# Recognition of a Bacterial 6-Carboxy-5,6,7,8-tetrahydropterin Synthase by a Small Helical Protein

The most distinctive residue of this site is a histidine on a loop, where a binder can meet both an aromatic ring and the polar backbone that carries it. Around it lie a strand rich in small and polar residues, an isoleucine, a glutamate and a pair of lysines. The target is the bacterial enzyme 6-carboxy-5,6,7,8-tetrahydropterin synthase, and the binder is a minibinder of 72 residues. Every structure and every binding outcome described here was computed; none was measured.

Target sequence: MYNTNNMNGPFLTKVFYFNAAHQYGHHEWSDEKNWEVFGPDSKIHGHNYTLEVMVSGSINPETGFIVDLLQLKDIVQKNVIDILDHTQFDVEVDWFQDKQPSSENLVIFIWEQIIKDFDSNSLHRIRLHETATIFTDYYGPG

Starting binder sequence: SEAVREQVARELEQLAALVAFQLSGIDDKENPPPVDPDLDAGLTPEQQRERRLAKVEEAQGKRLPRILAKLQ

Here is the predicted structure of the unmutated complex.
């Protein structure tokens, strides 16, 4: 009957920040081949990331809130920020052992980490800014 | 052995590159580290910078001894 609230909001976004480095490449390839394919990305580099976590939910009539922000903050801090911040995540995070450390893969990892402890029906979108002009959106696996 | 010394040298070079990146990010004028109200509340810009430097030192302090331990 009222299934449209989750699609149309209200939405709330909490913003987080972390710094992380990465290096693209394949272990089995020569340095020359990695450079030919990935260019400068084949060298260690990284970003001051901005992470937007967008949530939805029914408004609690007693409080007026759709989410416990302290709970969301604690989950993202523990499951995402504490894992990624000031790391080289392609080396230090096992999930990336068989994946290139692109922002496209990183948003999938972040989503998976959040839903370990946060209600997946309430998580609407992840937006990850790698620079002021480049961001990657992920709405979950479907 | 010579192979172990060469491996340690490569790992130290990679660590130096990681540290250089992390330090350059603190003073990056085009993509500066954003002010985080949850961590930076009540801090001066100098104190914010000191917090970021301390984080780099903490993160790297664990890596260096592990690399050097490979020499014995």
């Amino acid at each position: 009957m009222y299934n449209t609230n989750n699609m149309n909001g209200p939405f709330l976004t909490k913003v987080f920040y972390f710094n992380a480095a990465h290096q693209y490449g394949h272990h089995e390839w020569s340095d020359e081949k990695n450079w030919e394919v990935f260019g400068p990305d084949s060298k260690i580099h990284g970003h001051n990331y901005t992470l937007e976590v967008m949530v939805s939910g029914s408004i609690n009539p007693e409080t007026g809130f759709i989410v416990d922000l302290l709970q969301l903050k604690d989950i993202v801090q523990k499951n995402v920020i504490d894992i990624l911040d000031h790391t080289q995540f392609d080396v230090e995070v096992d999930w990336f052992q068989d994946k290139q450390p692109s922002s496209e893969n990183l948003v999938i990892f972040i989503w998976e980490q959040i839903i370990k402890d946060f209600d997946s029906n309430s998580l609407h979108r992840i937006r990850l800014h790698e620079t002021a002009t480049i961001f990657t959106d992920y709405y979950g696996p479907g | 052995s010579e192979a172990v010394r060469e491996q340690v040298a490569r790992e130290l070079e990679q660590l130096a590159a990681l540290v250089a990146f992390q330090l350059s990010g603190i003073d990056d004028k085009e993509n500066p580290p954003p002010v985080d109200p949850d961590l930076d509340a009540g801090l001066t810009p100098e104190q914010q910078r000191e917090r970021r430097l301390a984080k780099v030192e903490e993160a790297q302090g664990k890596r260096l001894p592990r690399i050097l331990a490979k020499l014995q």

The histidine is His86 of the target. In the starting design, the binder's Gln22 hydrogen-bonded to its backbone and lay against it, helped by Lys55 and Arg63 from the second helix. Arg63 also formed a salt bridge with target Glu92. On the first helix, Ala17 and Leu18 covered target Ile44, Phe21 lay across the strand residues from Asn19 to Ala21 and from His45 to His47, and the backbone of Gly25 hydrogen-bonded to target Asn48. In the loop that followed, Asn31 also reached Asn48 through its backbone, Pro34 and Asp36 touched target Tyr17, and Asp38 paired with target Lys14 and Lys73.

1. The first variant combined three mutations, Glu6Arg, Val35Ile and Thr44Ser. Binder residues 6, on the first helix, and 44, in a loop, had no lasting contact with the target, while Val35, in the loop between the helices, only grazed target Tyr17. Probably, the three together left the binder holding the target just as tightly, and the current lead was retained. The new side chains repeated the old pattern, with Ile35 still grazing Tyr17. Little change was to be expected from positions that met the target so lightly.

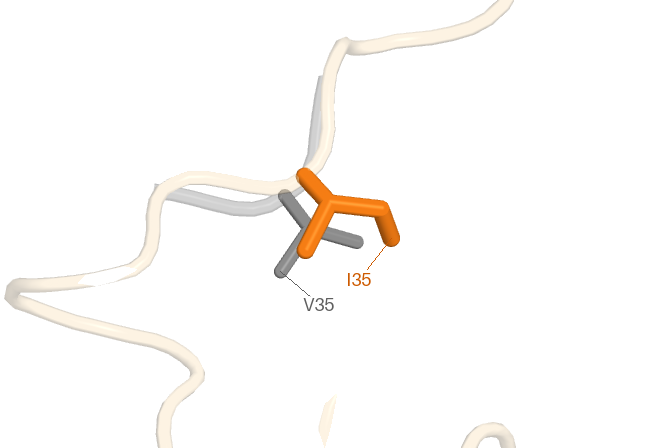
Val35Ile in close-up, with the old side chain gray, the new one orange and target residues blue wherever they appear; here none is close enough to be drawn. Throughout, dashed lines are the polar contacts of just the one model drawn; the description keeps to bonds found in a majority of the models.

2. Next came Val19Ile, Pro33Ala and Pro34Asn. Val19, on the first helix, had no lasting contact; Pro33 brushed target Asn48, and Pro34 lay against target Tyr17. Carrying these mutations, the binder was probably weaker than the current lead, and they were set aside. The variant's placement on the target was too uncertain for its contacts to be read. Replacing two rigid prolines may have loosened the loop, but the three changes were not separated.

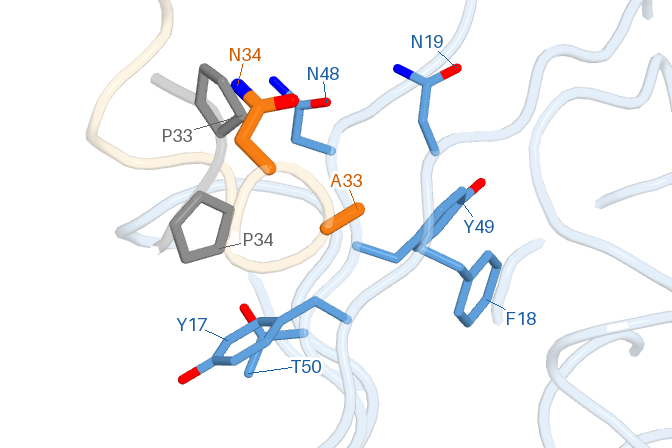
Pro34Asn and Pro33Ala, with the variant laid onto the earlier design's pose, near target Tyr17, Phe18, Asn19, Asn48, Tyr49 and Thr50.

3. Gly25Asn was made alone, near the end of the first helix. Gly25 had no side chain to offer and met target Asn48 only through a backbone hydrogen bond. The variant was annotated as affinity-enhancing, by prediction, and became the current lead. Asn25 hydrogen-bonded to both Asn19 and Asn48 of the target, although Phe21 lost its contacts with Ala20 and His45, and Asn31 its hydrogen bond to the backbone of Ala132. The likely reason is that an amide side chain suits a neighborhood of target asparagines.

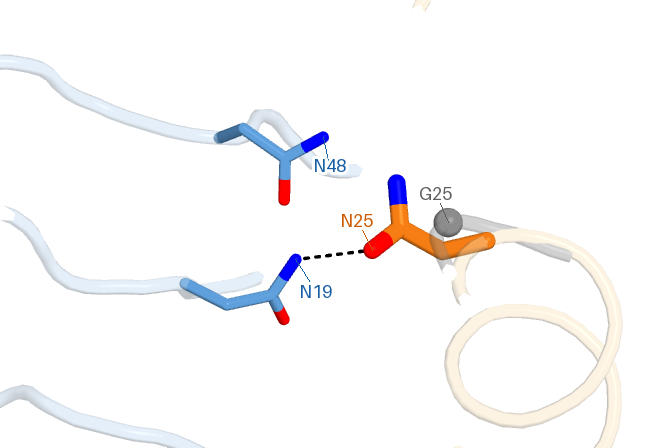
Gly25Asn beside target Asn19 and Asn48.

4. Phe21Tyr added a single hydroxyl group to the ring at the center of the first helix's contact surface. Phe21 had lain against target Asn19, Ala21 and Gly46. For this variant the predicted affinity showed a gain, and Tyr21 was carried forward in the current lead. The ring kept all three contacts, and the side chain now hydrogen-bonded to Asn19 and to the backbone of Gly46 and His47. Asn25 gave up its own bond to Asn19, while Arg63 came to lie against Glu92. The added polar group probably satisfied polar strand atoms that phenylalanine could not.

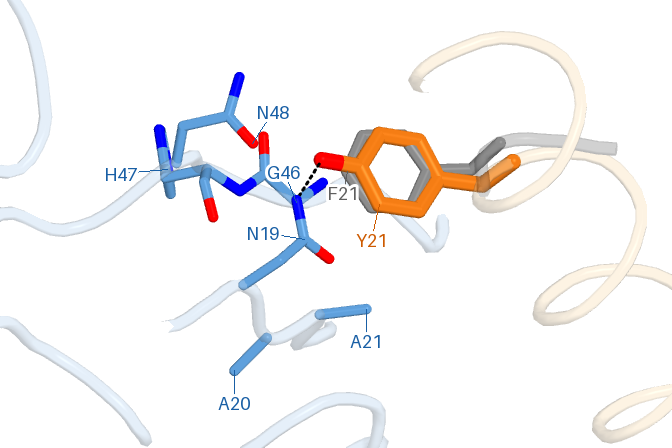
Phe21Tyr over target Asn19, Ala20, Ala21, Gly46, His47 and Asn48.

5. Gln14Val changed a polar side chain on the first helix to a shorter, nonpolar one. Gln14 had made only light contact with target Gln23, Ile44, Gln88 and Val91. Probably, the mutation left the binder holding the target less tightly, and the current lead stood. Val14 settled more firmly against Ile44, but Tyr21 lost its contact with Ala21, and Arg10 formed a salt bridge with Asp31, both within the binder. Valine cannot hydrogen-bond through its side chain, which may have suited the nearby target glutamines poorly.

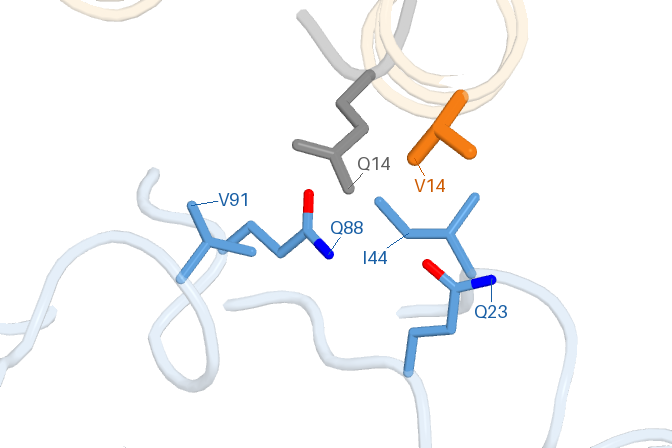
Gln14Val near target Gln23, Ile44, Gln88 and Val91.

6. Three mutations followed together: Leu18Arg, Pro32Tyr and Arg63Lys. Leu18 had covered target Ile44, Thr87 and Gln88; Pro32 had grazed Asn48; Arg63 had held Glu92 through both a salt bridge and close contact. Carrying all three, the binder was probably far weaker than the current lead, which was kept. No trustworthy placement emerged for the new side chains. Putting a charge where leucine had met Ile44 is a plausible cause, but the other two changes may have contributed.

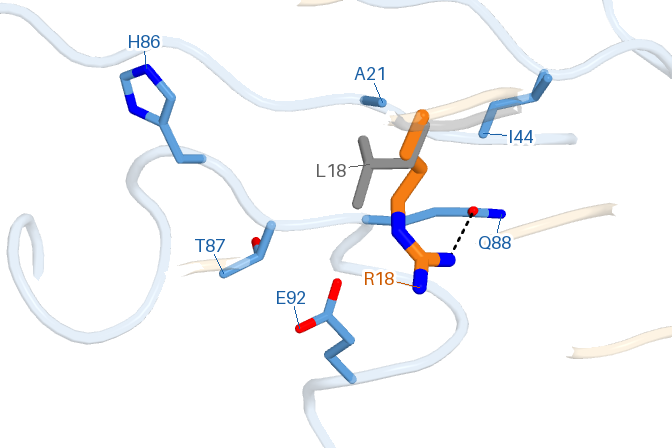
Leu18Arg near target Ala21, Ile44, His86, Thr87, Gln88 and Glu92.

7. Pro34Lys was made alone in the loop, where Pro34 touched target Tyr17 and Asn48. The variant was annotated as affinity-preserving, by prediction, and the current lead did not change. Lys34 kept the contact with Tyr17 but not the one with Asn48, while the backbone of Pro32 gained a hydrogen bond to Asn48. The new bond may have offset the lost contact.

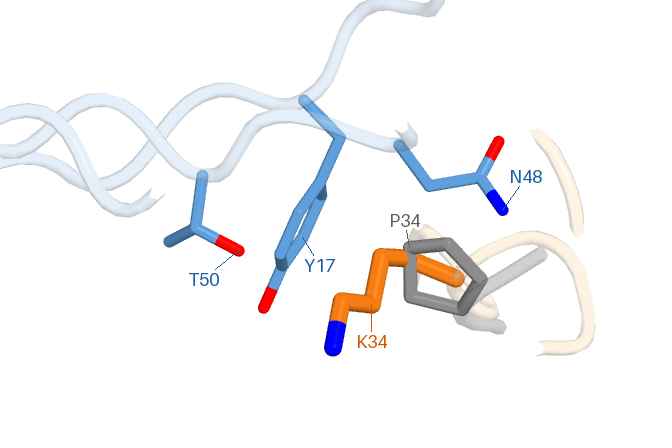
Pro34Lys beside target Tyr17, Asn48 and Thr50.

8. Four loop mutations were then combined: Pro32Ile, Val35Asp, Asp36Lys and Asp38Tyr. Pro32 had grazed target Asn48, Val35 had grazed Tyr17, Asp36 had lain against Tyr17, and Asp38 had formed a salt bridge with Lys14. The predicted affinity showed a large loss, and none of the four was kept. The new contacts could not be placed with any assurance. Losing the negative charge opposite Lys14 probably hurt, though the share of each mutation is unknown.

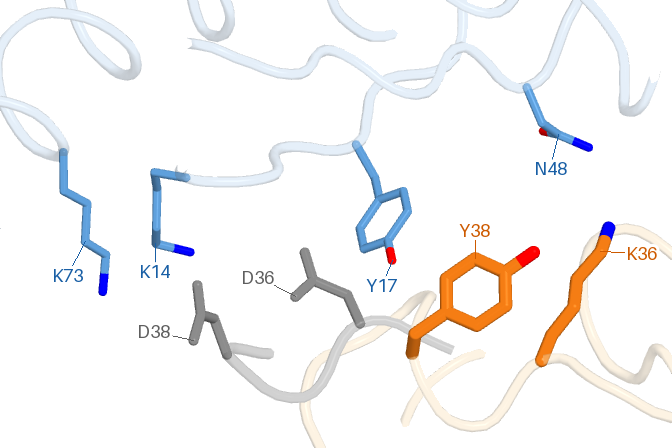
Asp38Tyr and Asp36Lys, with the variant laid onto the earlier design's pose, near target Lys14, Tyr17, Asn48 and Lys73.

9. Gln14Asn, Tyr21Phe, Asn25Met and Pro33Ala were tried as a set. Gln14 and Pro33 had made only light contacts, Tyr21 had combined ring contact with hydrogen bonds to the target strands, and Asn25 had hydrogen-bonded to target Asn48. Probably, the set left the binder holding the target far less tightly, and the current lead remained. Phe21 still covered Ala20, Ala21, His45 and Gly46, and Met25 lay against His47 and Asn48, but the hydrogen bonds of both older side chains were gone. That shared loss of polarity is the likeliest reason, without showing which mutation mattered most.

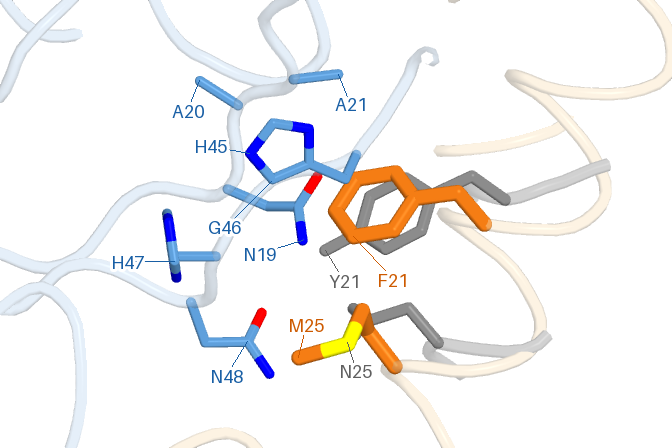
Tyr21Phe and Asn25Met near target Asn19, Ala20, Ala21, His45, Gly46, His47 and Asn48.

10. Asn25Glu tested the same helix position alone, exchanging a neutral amide for a longer, negatively charged side chain. Asn25 had hydrogen-bonded to target Asn48. Carrying the mutation, the binder was probably far weaker than the current lead, and asparagine was retained. Glu25 still hydrogen-bonded to Asn48 and also lay against it, but the backbone bond from Asn31 to the same residue disappeared. The added charge, with only a neutral partner, may have been the cost.

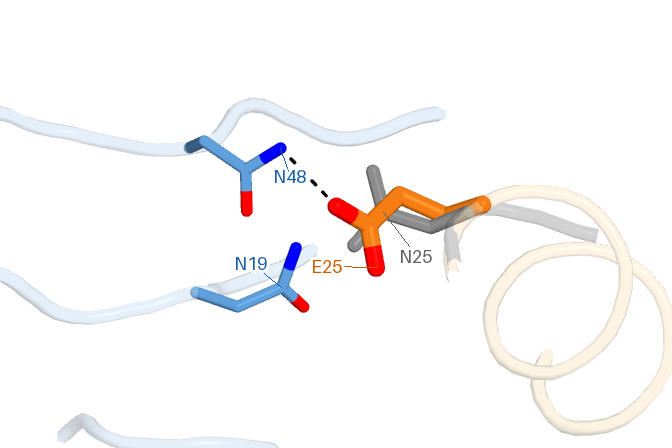
Asn25Glu beside target Asn19 and Asn48.

11. Leu18Lys, Tyr21Glu and Asn31Val came next. Leu18 had covered Ile44, Thr87 and Gln88 of the target, Tyr21 had held Asn19, Ala21, Gly46 and His47, and the backbone of Asn31 had bonded to Asn48. The variant was annotated as strongly affinity-lowering, by prediction, and was not carried forward. None of the new side chains could be placed reliably. Two charges had replaced a nonpolar residue and an aromatic one on the helix face, which probably weakened the contact, although the three effects cannot be divided.

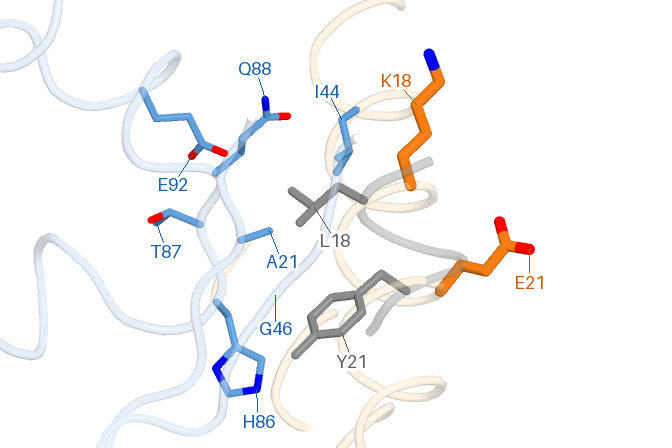
Tyr21Glu and Leu18Lys near target Ala21, Ile44, Gly46, His86, Thr87, Gln88 and Glu92.

12. Leu15Asp, Asp28Ser and Val35Ile were made together. Leu15, on the first helix, and Asp28, in the loop, had no lasting contact with the target, and Val35 only grazed Tyr17. The predicted affinity showed a gain, and all three mutations entered the current lead. The new residues touched the target no more than the old ones had. Elsewhere, Arg63 gained a hydrogen bond to the backbone of His86 but lost its salt bridge with Glu92, and Tyr21 lost contact with Ala21. These mixed shifts do not explain the gain.

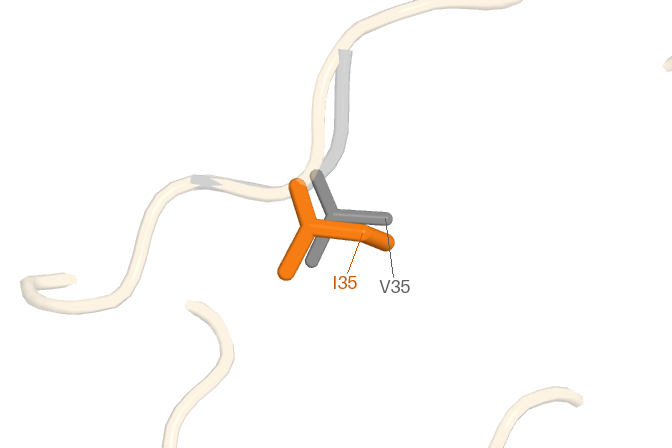
Val35Ile in its new setting, with no target residue close enough to be drawn.

13. Pro34Gln returned to the loop position that faced target Tyr17 and Asn48. Probably, the mutation left the binder holding the target just as tightly, and proline stayed in the current lead. Gln34 kept both contacts and added hydrogen bonds to the backbone of Asn48 and to Thr50, while Tyr21 lost its contact with Asn19. The added bonds may have been offset by that loss.

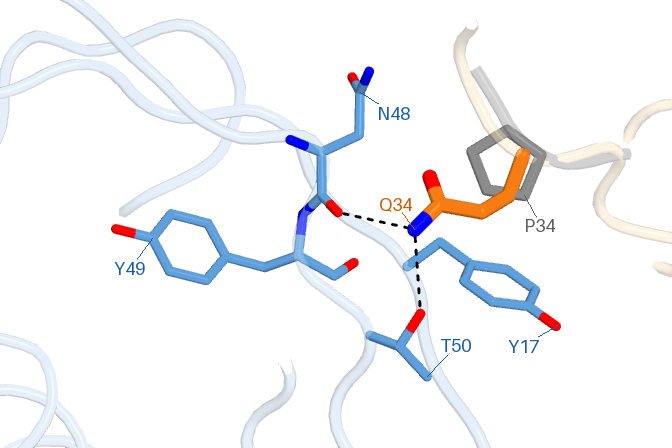
Pro34Gln near target Tyr17, Asn48, Tyr49 and Thr50.

14. Gln22Asn, Ile35Thr and Asp38Pro were combined. Gln22 had lain against target His86 and hydrogen-bonded to its backbone, Ile35 had grazed Tyr17, and Asp38 had paired with Lys14. Carrying these mutations, the binder was probably far weaker than the current lead, which was kept. Asn22 still touched His86 but no longer bonded to it, and neither Thr35 nor Pro38 held a lasting contact. Leu18 did gain contact with Thr87 and Gln88. Removing the charge that faced Lys14 is a likely contributor, alongside the shortened side chain at 22.

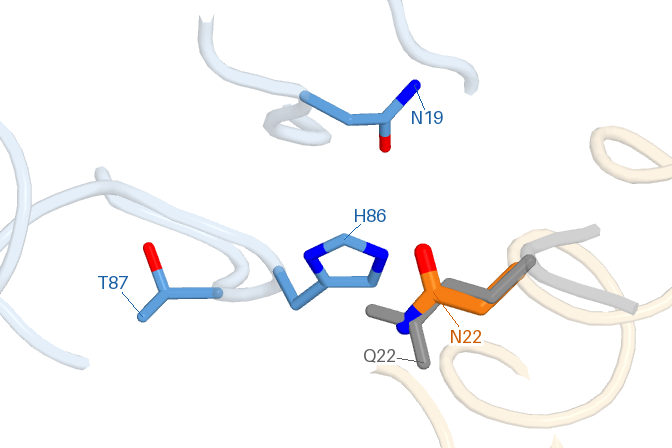
Gln22Asn near target Asn19, His86 and Thr87.

15. Tyr21Phe, now alone, removed only the hydroxyl group. Tyr21 had hydrogen-bonded to target Asn19 and to the backbone of His47, while lying against Asn19 and Gly46. The variant was annotated as affinity-lowering, by prediction, and tyrosine was retained. Phe21 covered Asn19, Ala21 and Gly46, so the ring contact survived, but every hydrogen bond from the side chain was lost. That loss is the probable reason.

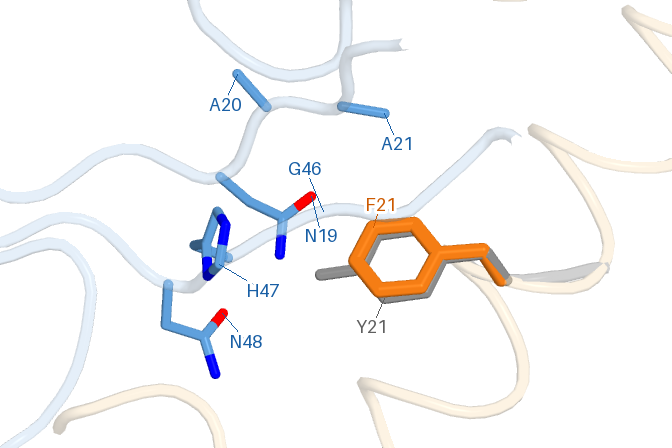
Tyr21Phe over target Asn19, Ala20, Ala21, Gly46, His47 and Asn48.

16. Asn31Leu, Pro33Leu and Ile35Trp placed three nonpolar side chains in the loop. The backbone of Asn31 had bonded to target Asn48, Pro33 had grazed Asn48, and Ile35 had grazed Tyr17. The predicted affinity showed a large loss, and the current lead was unchanged. No dependable contacts could be assigned to the new residues. Added bulk may have disturbed the loop, but the mutations were not tested apart.

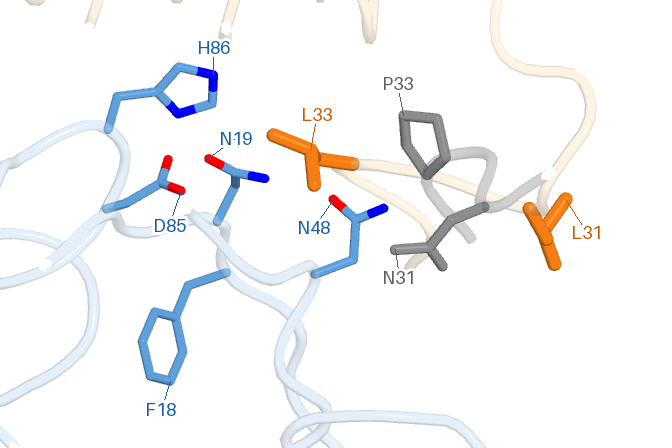
Pro33Leu and Asn31Leu, with the variant laid onto the earlier design's pose, near target Phe18, Asn19, Asn48, Asp85 and His86.

17. Glu6Arg, Gln22Phe, Ile35Phe and Leu39Glu were made together. Residues 6 and 39 had no lasting contact with the target, Ile35 grazed Tyr17, and Gln22 lay against His86 while hydrogen-bonding to its backbone. Probably, the four left the binder holding the target more tightly, and all were carried forward. Phe22 gave up the hydrogen bond but covered Asn19, Ala20, His86 and Thr87. Gln14 now lay against Ile44, Leu18 exchanged Ile44 for Gln88, and Arg63 regained its salt bridge with Glu92. The broader aromatic contact at 22 is a plausible reason, not an isolated one.

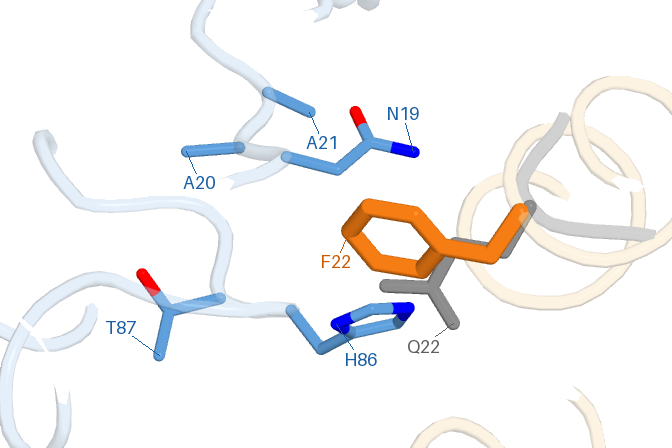
Gln22Phe near target Asn19, Ala20, Ala21, His86 and Thr87.

This last variant was the overall best, and was predicted to bind far more tightly than the starting design.

Final binder sequence: SEAVRRQVARELEQDAALVAYFLSNIDSKENPPPFDPDEDAGLTPEQQRERRLAKVEEAQGKRLPRILAKLQ

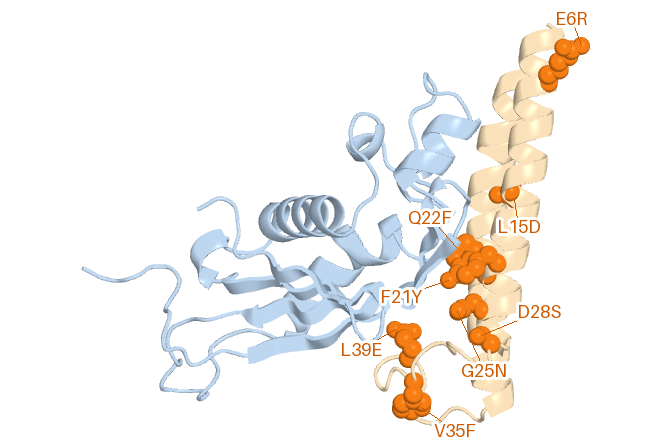
The whole final complex, with the target pale blue, the binder pale orange and the side chains that differ from the start shown as orange spheres.

What this target wants, as far as the predictions show, is an aromatic and polar face on the binder's first helix, supported by charges at its edges. The clearest preference is at position 21. Tyrosine was favored over phenylalanine in both directions of the exchange, because, it seems, the ring covers the strands while the hydroxyl group answers their polar atoms. Position 25 favored asparagine, a compact neutral amide, over glycine and, by a wide margin, over glutamate; methionine appeared only in a losing combination. Position 14 favored glutamine over valine.

Other preferences are less certain because mutations came together. Phenylalanine at 22 accompanied a gain, asparagine there a large loss. Leucine at 18 seems worth keeping, since both variants that put a positive charge there fared far worse. Aspartate at 38, facing Lys14, and arginine at 63, facing Glu92 and the backbone of His86, also look valuable, as every combination that replaced either one was predicted to be much weaker.

The loop calls for restraint. Position 34 accepted lysine or glutamine without predicted gain or loss, whereas the combinations that altered Pro32, Pro33 or Asn31 all lost affinity. At 35, isoleucine and phenylalanine occurred in successful variants, but neither was tested alone. The predictions therefore favor keeping tyrosine at 21 and asparagine at 25, matching charge to charge at the edges, and avoiding unpaired charges on the central helix face.